# Shaping a nanobody interface against the protease Prp

The target is the ribosomal processing cysteine protease Prp from Bacillota, and the binder is a nanobody (VHH).

Target sequence: MIKIKIVRNSEQSMVEFSVTGHANTGPHGQDIVCAGISALTQTAVLGLDRHLGTKIHLDIASGNLKMCLLDNPDPLTDAVLETMLIGLTEIAKINPQSVRISEHRR

Starting nanobody sequence: EVQLVESGGGVVQPGGSLRLSCAASGFTLSRSFNYWYRQAAGIERELIASIMQSGTTDYVDSVKGRFTISRDNSENTMYLQMNSLRAEDTGLYYCAAIKLDFSSPFGFVAYWGQGTLVTVSS

Here is the predicted structure of the unmutated complex.
């Protein structure tokens, strides 16, 4: 089970996300799910850094990825992160037994 | 083989300066996200400075204005210039890099150096 956690601030902007867990060593289709999640999260991180120059913190602990904004969110960071979430949501809809998305405040 | 090797630690008096180096081999440092951490005895490792692929930098409040992170891409090396050193800056200083890795389930991998000791004492 891959778990995706979204953290929003009091203004409902995404300020953090994390990806935890591992896909099972099961059928071939689960490798495609991991690849899709990786592509979306990598693109979001690179968009925040390379394109926007946003200050971010990345943490990788025990195979878990966490990204936190170090600047206040704005409409451009919202566009990058919400586009990522749209893609992750479509992957979760197709793979409800393998991917779970949860939202949290603060 | 991927390696990060710190150097430049030593003993210095309060108010003094040191420059730490972190030489990377096996990957291109500017295509990763780069960090300095420090650890005092009995305390958790603390992030103190970062430099992103874009060159954007950030610092923990306790070192702002005193420490400067930089990267020399031609030498594949990053630096931490530490000025106005205080006794509380004493600790083991680590460099770290988070690199894209498309074979990883989450697309990133972290590498750490072994640490270099900084002692600030009168």
């Amino acid at each position: 089970m891959i778990k995706i956690k979204i953290v929003r601030n009091s203004e409902q902007s995404m300020v953090e996300f994390s990806v935890t867990g591992h896909a099972n060593t099961g059928p071939h289709g689960q490798d495609i799910v991991c690849a899709g999640i990786s592509a979306l999260t990598q693109t979001a991180v690179l968009g925040l850094d390379r394109h926007l120059g946003t200050k971010i913190h990345l943490d990788i602990a025990s195979g878990n990825l966490k990204m936190c904004l170090l600047d206040n969110p704005d409409p451009l960071t919202d566009a990058v992160l919400e586009t990522m979430l749209i893609g992750l949501t479509e992957i979760a809809k197709i793979n409800p037994q393998s991917v779970r998305i949860s939202e949290h405040r603060r | 083989e991927v390696q990060l090797v710190e150097s430049g630690g030593g003993v210095v008096q309060p108010g003094g300066s040191l420059r730490l180096s972190c030489a990377a081999s096996g990957f291109t440092l500017s295509r990763s996200f780069n960090y300095w951490y420090r650890q005092a005895a009995g305390i958790e490792r603390e992030l103190i400075a970062s430099i992103m692929q874009s060159g954007t930098t950030d610092y923990v409040d306790s070192v702002k204005g005193r420490f400067t992170i930089s990267r020399d891409n031609s030498e594949n090396t990053m630096y931490l210039q530490m000025n106005s050193l205080r006794a509380e800056d004493t600790g083991l200083y680590y460099c770290a890099a988070i690199k894209l890795d498309f074979s990883s389930p989450f697309g990133f991998v972290a590498y750490w150096g072994q640490g270099t000791l900084v002692t600030v004492s009168s």

The site combines a helical stretch of the target, from C34 to R50, with strand residues including V19, H57, L58 and L65 and loop residues such as K55 and I60. Initially, the nanobody's CDR1 lies against target V45, D49 and L58, CDR2 meets target D49, R50 and K55, and CDR3 reaches across target Q42 toward V19. Numbering is sequential along each chain and follows no antibody scheme.

All structures and binding changes described here are computational predictions, not experimental observations. Each candidate is made from, and compared with, the incumbent, meaning the best design so far.

## The target helix and its neighbouring loop

The first candidate changes Q to I at position 53 and V to S at position 109. Predicted binding is improved, and both mutations are carried forward. Binder I53 keeps the backbone hydrogen bond to target D49 and packs against target R50, to which the glutamine is hydrogen-bonded. Arginine's long hydrocarbon stem plausibly suits a nonpolar neighbour. Position 109 stays peripheral, grazing target L65 instead of I60, but the two contributions cannot be separated.

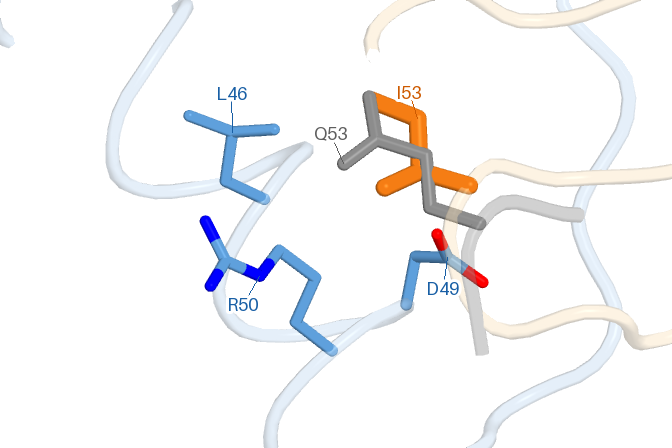
Q to I at position 53, with the old side chain gray, the new one orange and target L46, D49 and R50 blue. Throughout, dashed lines are the polar contacts of just the one model drawn; the description keeps to bonds found in a majority of the models.

Changing T to L at position 57 and A to Y at position 110 greatly reduces predicted binding. Binder L57 loses the threonine's faint contact with target K55, while Y110 rests on target I60 as alanine does. The pose moves, and binder L47 and I98 separate from target H57 and L58, respectively. The larger ring may fit only by displacing the nanobody.

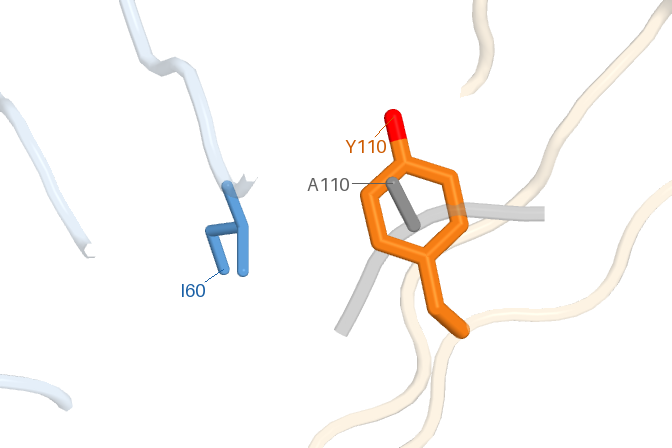
A to Y at position 110, beside target I60.

A candidate with I back to Q at position 53 and G to Y at position 107 is expected to be a much weaker binder. Q53 recovers its hydrogen bond to target R50, and Y107 keeps the backbone bond to target Q42. The nanobody nevertheless shifts, losing some packing on target D49, H57 and L58. Crowding at the former glycine is one possible cause, alongside the reversion.

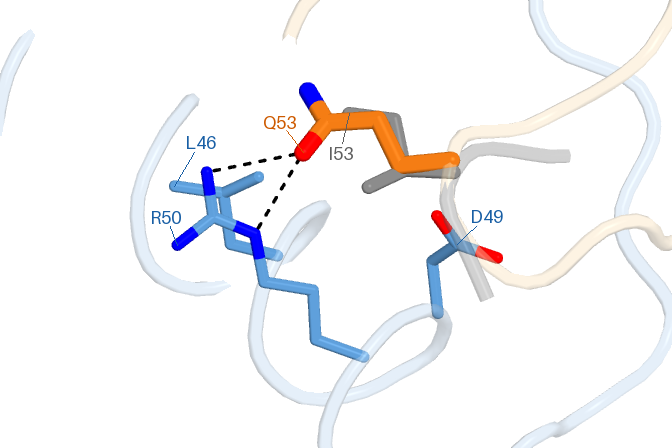
I to Q at position 53, near target L46, D49 and R50.

## The CDR3 tip and the target strands

With S to F at position 104 and F to R at position 106, predicted binding is reduced. In the incumbent, F106 lies against target F17, V19, L65 and K66, and its backbone bonds to target T41. Arginine gives up these contacts and only brushes target S38, suggesting that a charge is ill suited to this largely nonpolar patch. New packing of binder F104 on target D31 does not appear to compensate.

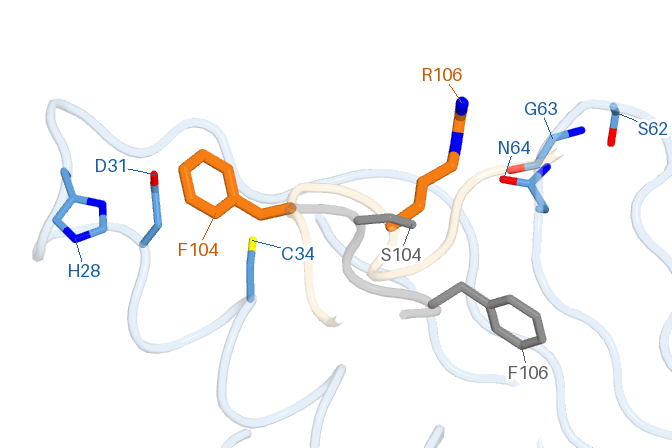
S to F at position 104 and F to R at position 106, with the old binder overlaid on the new pose, near target H28, D31, C34 and G63.

The next candidate pairs T to Y at position 56 with P to I at position 105, and predicted binding is sharply reduced. Either residue at 56 packs against target K55. Binder I105 retains the proline's contacts with target I2 and C34 but loses V19, and binder L47 leaves target H57. Proline's ring restricts the backbone and may hold the tip in a shape that fits here.

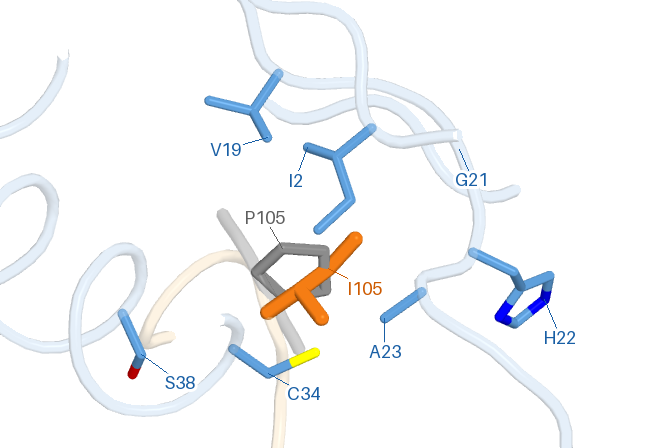
P to I at position 105, among target I2, V19, C34 and S38.

Mutating Y to F at position 35 and S to M at position 104 is expected to give a weaker binder. Without its hydroxyl, residue 35 still touches target L58 but cannot hydrogen-bond to its backbone. Binder M104 finds no lasting partner, whereas serine grazes target C34 and S38. The pose also changes, consistent with the hydroxyl helping to position the nanobody.

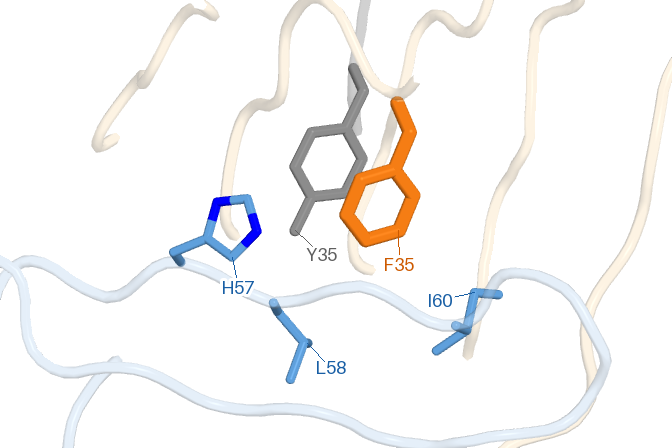
Y to F at position 35, beside target H57, L58 and I60.

Predicted binding is reduced by S to L at position 104 together with F to Y at position 106. Binder L104 gains a backbone hydrogen bond to target S38. Y106 retains target V19, L65 and the bond to T41, but trades target F17 and K66 for G63. Even an added hydroxyl may disturb the ring's seating, although the leucine could also be responsible.

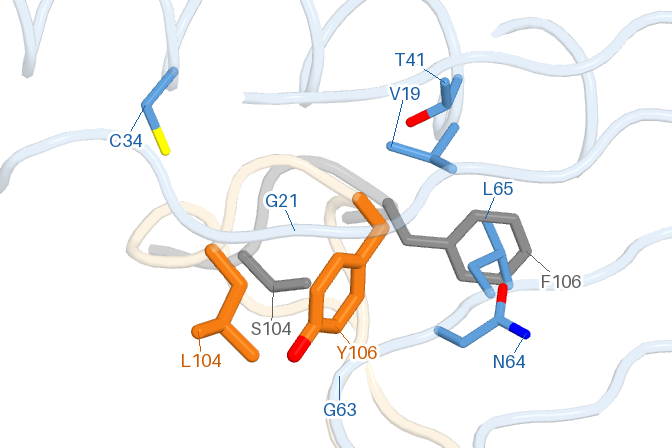
S to L at position 104 and F to Y at position 106, with target V19, C34, T41, G63 and L65.

Combining Y to T at position 35 with F to S at position 108 leaves predicted binding greatly reduced. Threonine no longer reaches the backbone of target L58. Serine loses the phenylalanine's packing on target Q42 and V45, only skimming Q42 and I60. Both small polar residues probably leave gaps where the incumbent places aromatic rings.

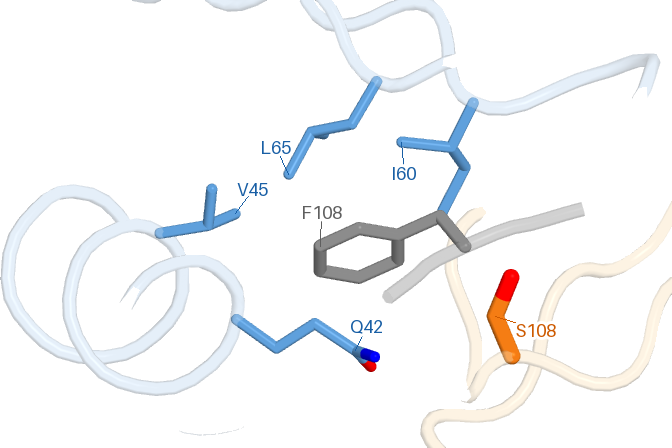
F to S at position 108, near target Q42, V45, I60 and L65.

The candidate carrying I to A at position 53 and P to Y at position 105 is expected to be a far weaker binder. Alanine preserves the backbone bond to target D49 but not the packing on R50. Binder Y105 keeps target C34 and meets H22 in place of I2 and V19. Lost nonpolar contact at either position could explain the result.

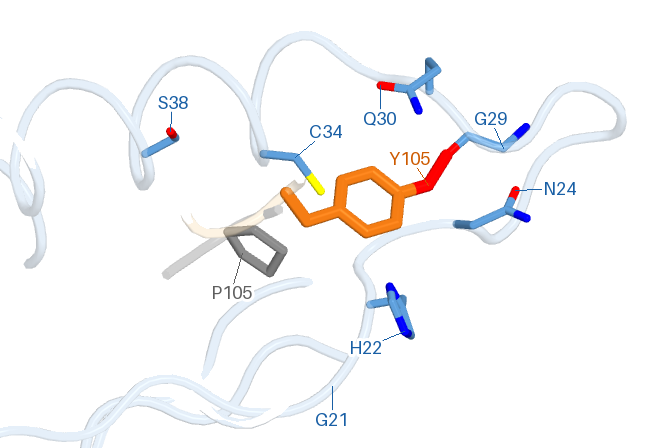
P to Y at position 105, with target G21, H22, C34 and S38.

## The central surface between target Q42 and L58

Changing M to L at position 52 and I to V at position 98 improves predicted binding, and this candidate becomes the incumbent. Binder L52 packs against target D49 as methionine does, while V98 keeps target L58 and I60 and adds L65. Hydrogen bonds appear between binder Y37 and target H57, and between the backbones of binder P105 and target S38. These conservative mutations may together let the surfaces settle more closely.

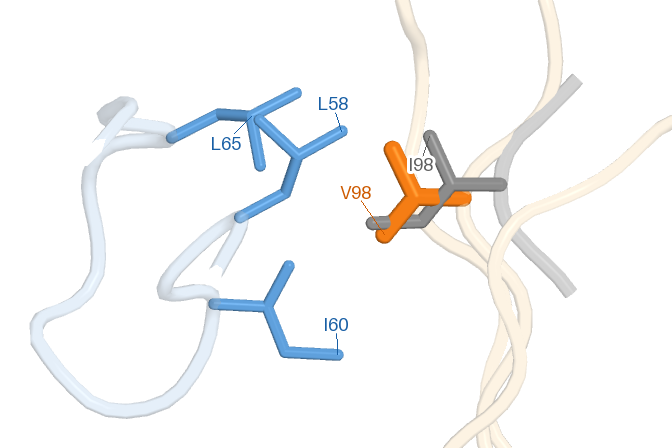
I to V at position 98, beside target L58, I60 and L65.

With S to Y at position 54 and A to W at position 96, predicted binding is much reduced. Binder Y54 keeps the backbone bond to target D49 and adds packing on R50, but loses serine's side-chain hydrogen bond to D49. A short hydroxyl-bearing residue seems better placed for that carboxylate. Like the alanine, W96 hardly meets the target, so its bulk brings little contact.

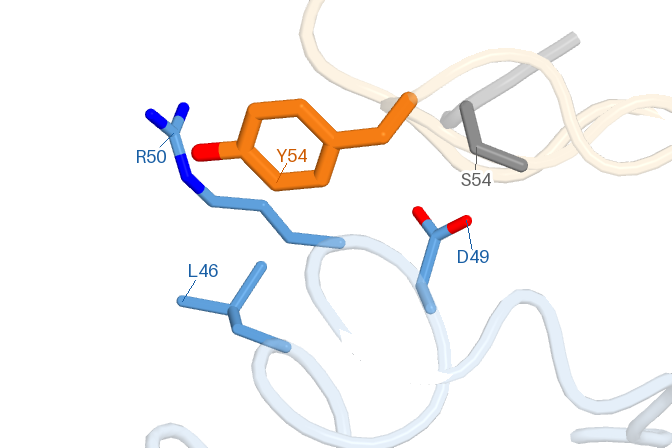
S to Y at position 54, near target L46, D49 and R50.

Introducing S to T at position 103 and F to R at position 108 yields what is expected to be a weaker binder. Neither new residue holds a stable target contact, and the pose shifts. Binder S103 only grazes target C34, whereas F108 covers target Q42, V45 and L58. Replacing that nonpolar ring with a charge is therefore the likelier cause.

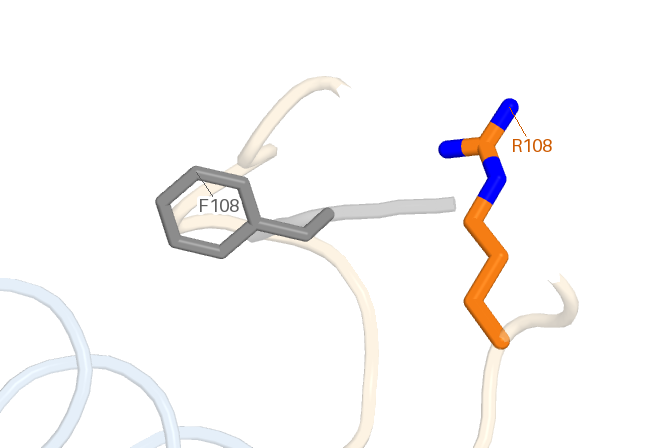
F to R at position 108, with the old binder overlaid on the new pose and no target residue close enough to draw.

Another candidate makes the same mutation twice, L to F at positions 52 and 100, and predicted binding is greatly reduced. Binder F52 leaves target D49 for K55 and I56, while F100 keeps the leucine's partners, target Q42 and L46. Binder V98 also loses target I60 and L65, so the added bulk may loosen packing elsewhere.

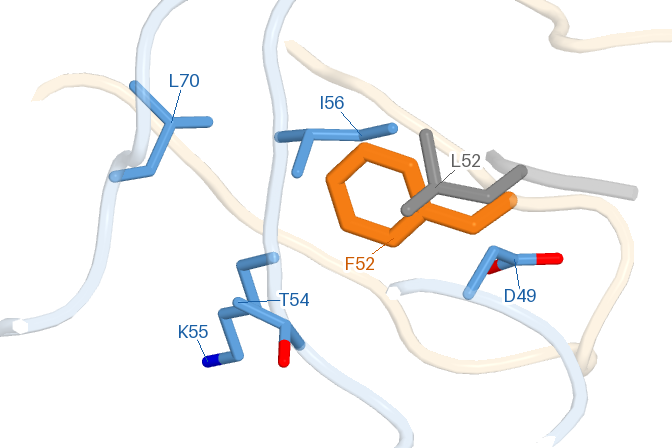
L to F at position 52, among target D49, K55, I56 and L70.

After F to H at position 33 and Y to S at position 35, the nanobody is expected to be a much weaker binder. Histidine keeps target V45, D49 and L58 but loses L46 and I56. Serine loses both the packing on target H57 and the bond to the L58 backbone. The pose moves, suggesting that the larger CDR1 rings help to seat the nanobody.

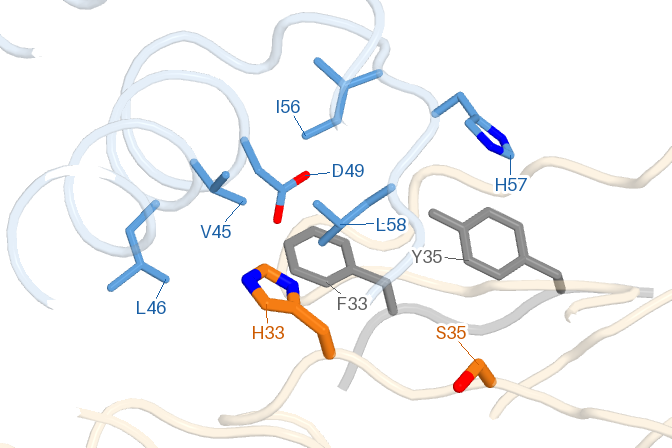
F to H at position 33 and Y to S at position 35, with target V45, L46, D49, I56, H57 and L58.

Pairing I to E at position 53 with G to H at position 107 reduces predicted binding. Binder E53 forms a salt bridge with target R50 but also approaches the negative target D49, which may offset the attraction. Binder H107 bonds to target H28, and the glycine's backbone bond to target Q42 is lost. The shifted pose also brings binder R31 near the like charge of target R50.

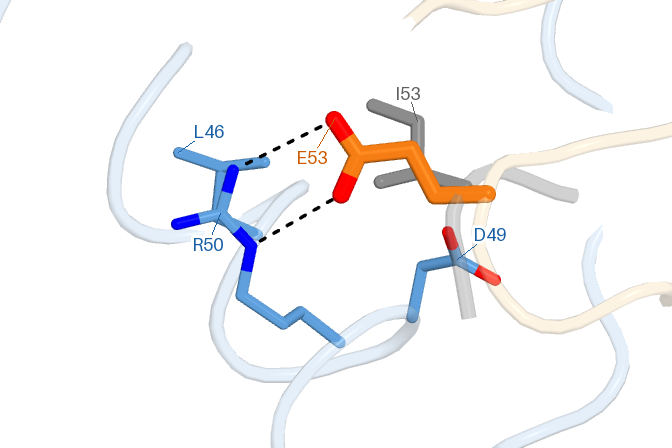
I to E at position 53, beside target L46, D49 and R50.

## The CDR2 and CDR3 flanks

The candidate with D to Y at position 58 and F to G at position 102 is expected to be a stronger binder, and both mutations pass to the incumbent. Binder Y58 exchanges the aspartate's salt bridge with target K55 for packing on target L70. G102 gives up packing on target Q42 and gains a backbone hydrogen bond to target S38. Exposed salt bridges often contribute little, and glycine's flexibility may let the loop approach the helix, but neither mutation is tested alone.

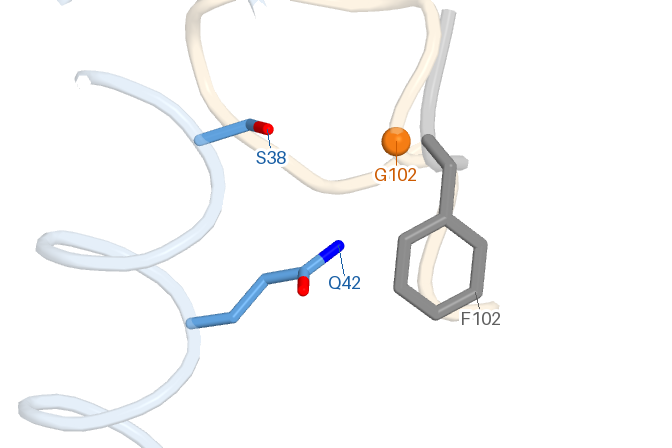
F to G at position 102, near target S38 and Q42.

With T to E at position 57 and P to L at position 105, predicted binding is reduced. Position 57 still only brushes target K55, and L105 meets target I2, V19 and C34 just as proline does. These contacts do not explain the outcome, though the loss of proline's rigidity might.

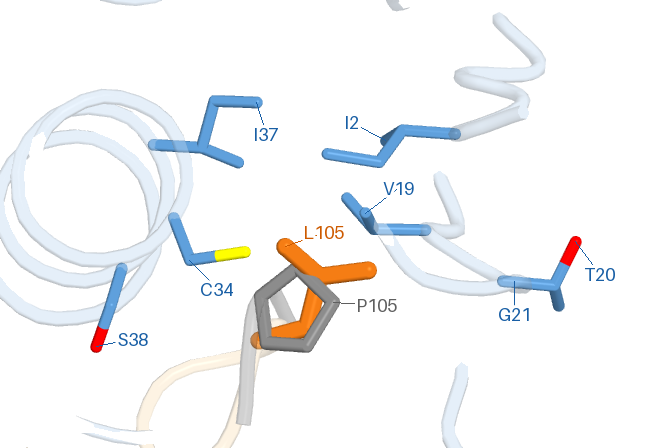
P to L at position 105, among target I2, V19, C34 and I37.

Mutating L to Y at position 52 and G to H at position 107 greatly reduces predicted binding. The incumbent packs L52 against target D49 and bonds the G107 backbone to target Q42. This candidate cannot be placed reliably on the target, so there are no new contacts to interpret.

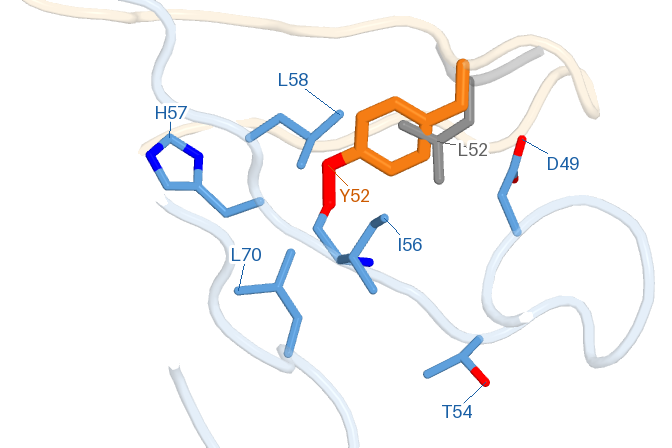
L to Y at position 52, with target D49, I56, H57 and L58.

## The interface as a whole

The best design carries Q to I at position 53, V to S at position 109, M to L at position 52, I to V at position 98, D to Y at position 58 and F to G at position 102. Its predicted binding is greatly improved over the start, and its interface is modelled with confidence.

Final nanobody sequence: EVQLVESGGGVVQPGGSLRLSCAASGFTLSRSFNYWYRQAAGIERELIASILISGTTYYVDSVKGRFTISRDNSENTMYLQMNSLRAEDTGLYYCAAVKLDGSSPFGFSAYWGQGTLVTVSS

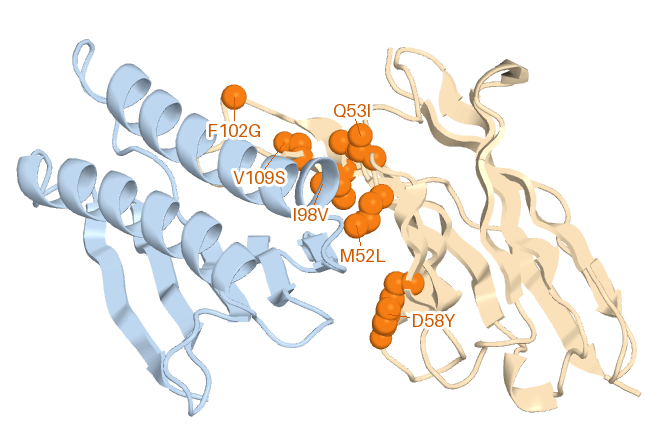
The final complex, with the target pale blue, the binder pale orange and side chains that differ from the start as orange spheres.

Because mutations come in pairs, preferences at single positions remain inferences. The predictions favor aromatic anchors on the binder: F33 and F108 over target V45 and L58, F106 against target F17, V19 and L65, and Y35 with its hydroxyl bonded to the target L58 backbone. Aliphatic binder residues fill in around them, with V98 on target L58 and I60 and L100 on target Q42 and L46.

Around target D49 and R50, the favored binder residues are aliphatic at 52 and 53, with a small hydrogen-bonding serine at 54, while tyrosine at 58 reaches target L70. In CDR3, the predictions favor proline at 105 against target I2, V19 and C34, and glycines at 102 and 107, whose backbones bond to target S38 and Q42.

The predictions disfavor candidates that place rings at binder positions 52, 54 or 107, put arginine at 106 or 108, replace P105 or Y35, or shrink the aromatic anchors.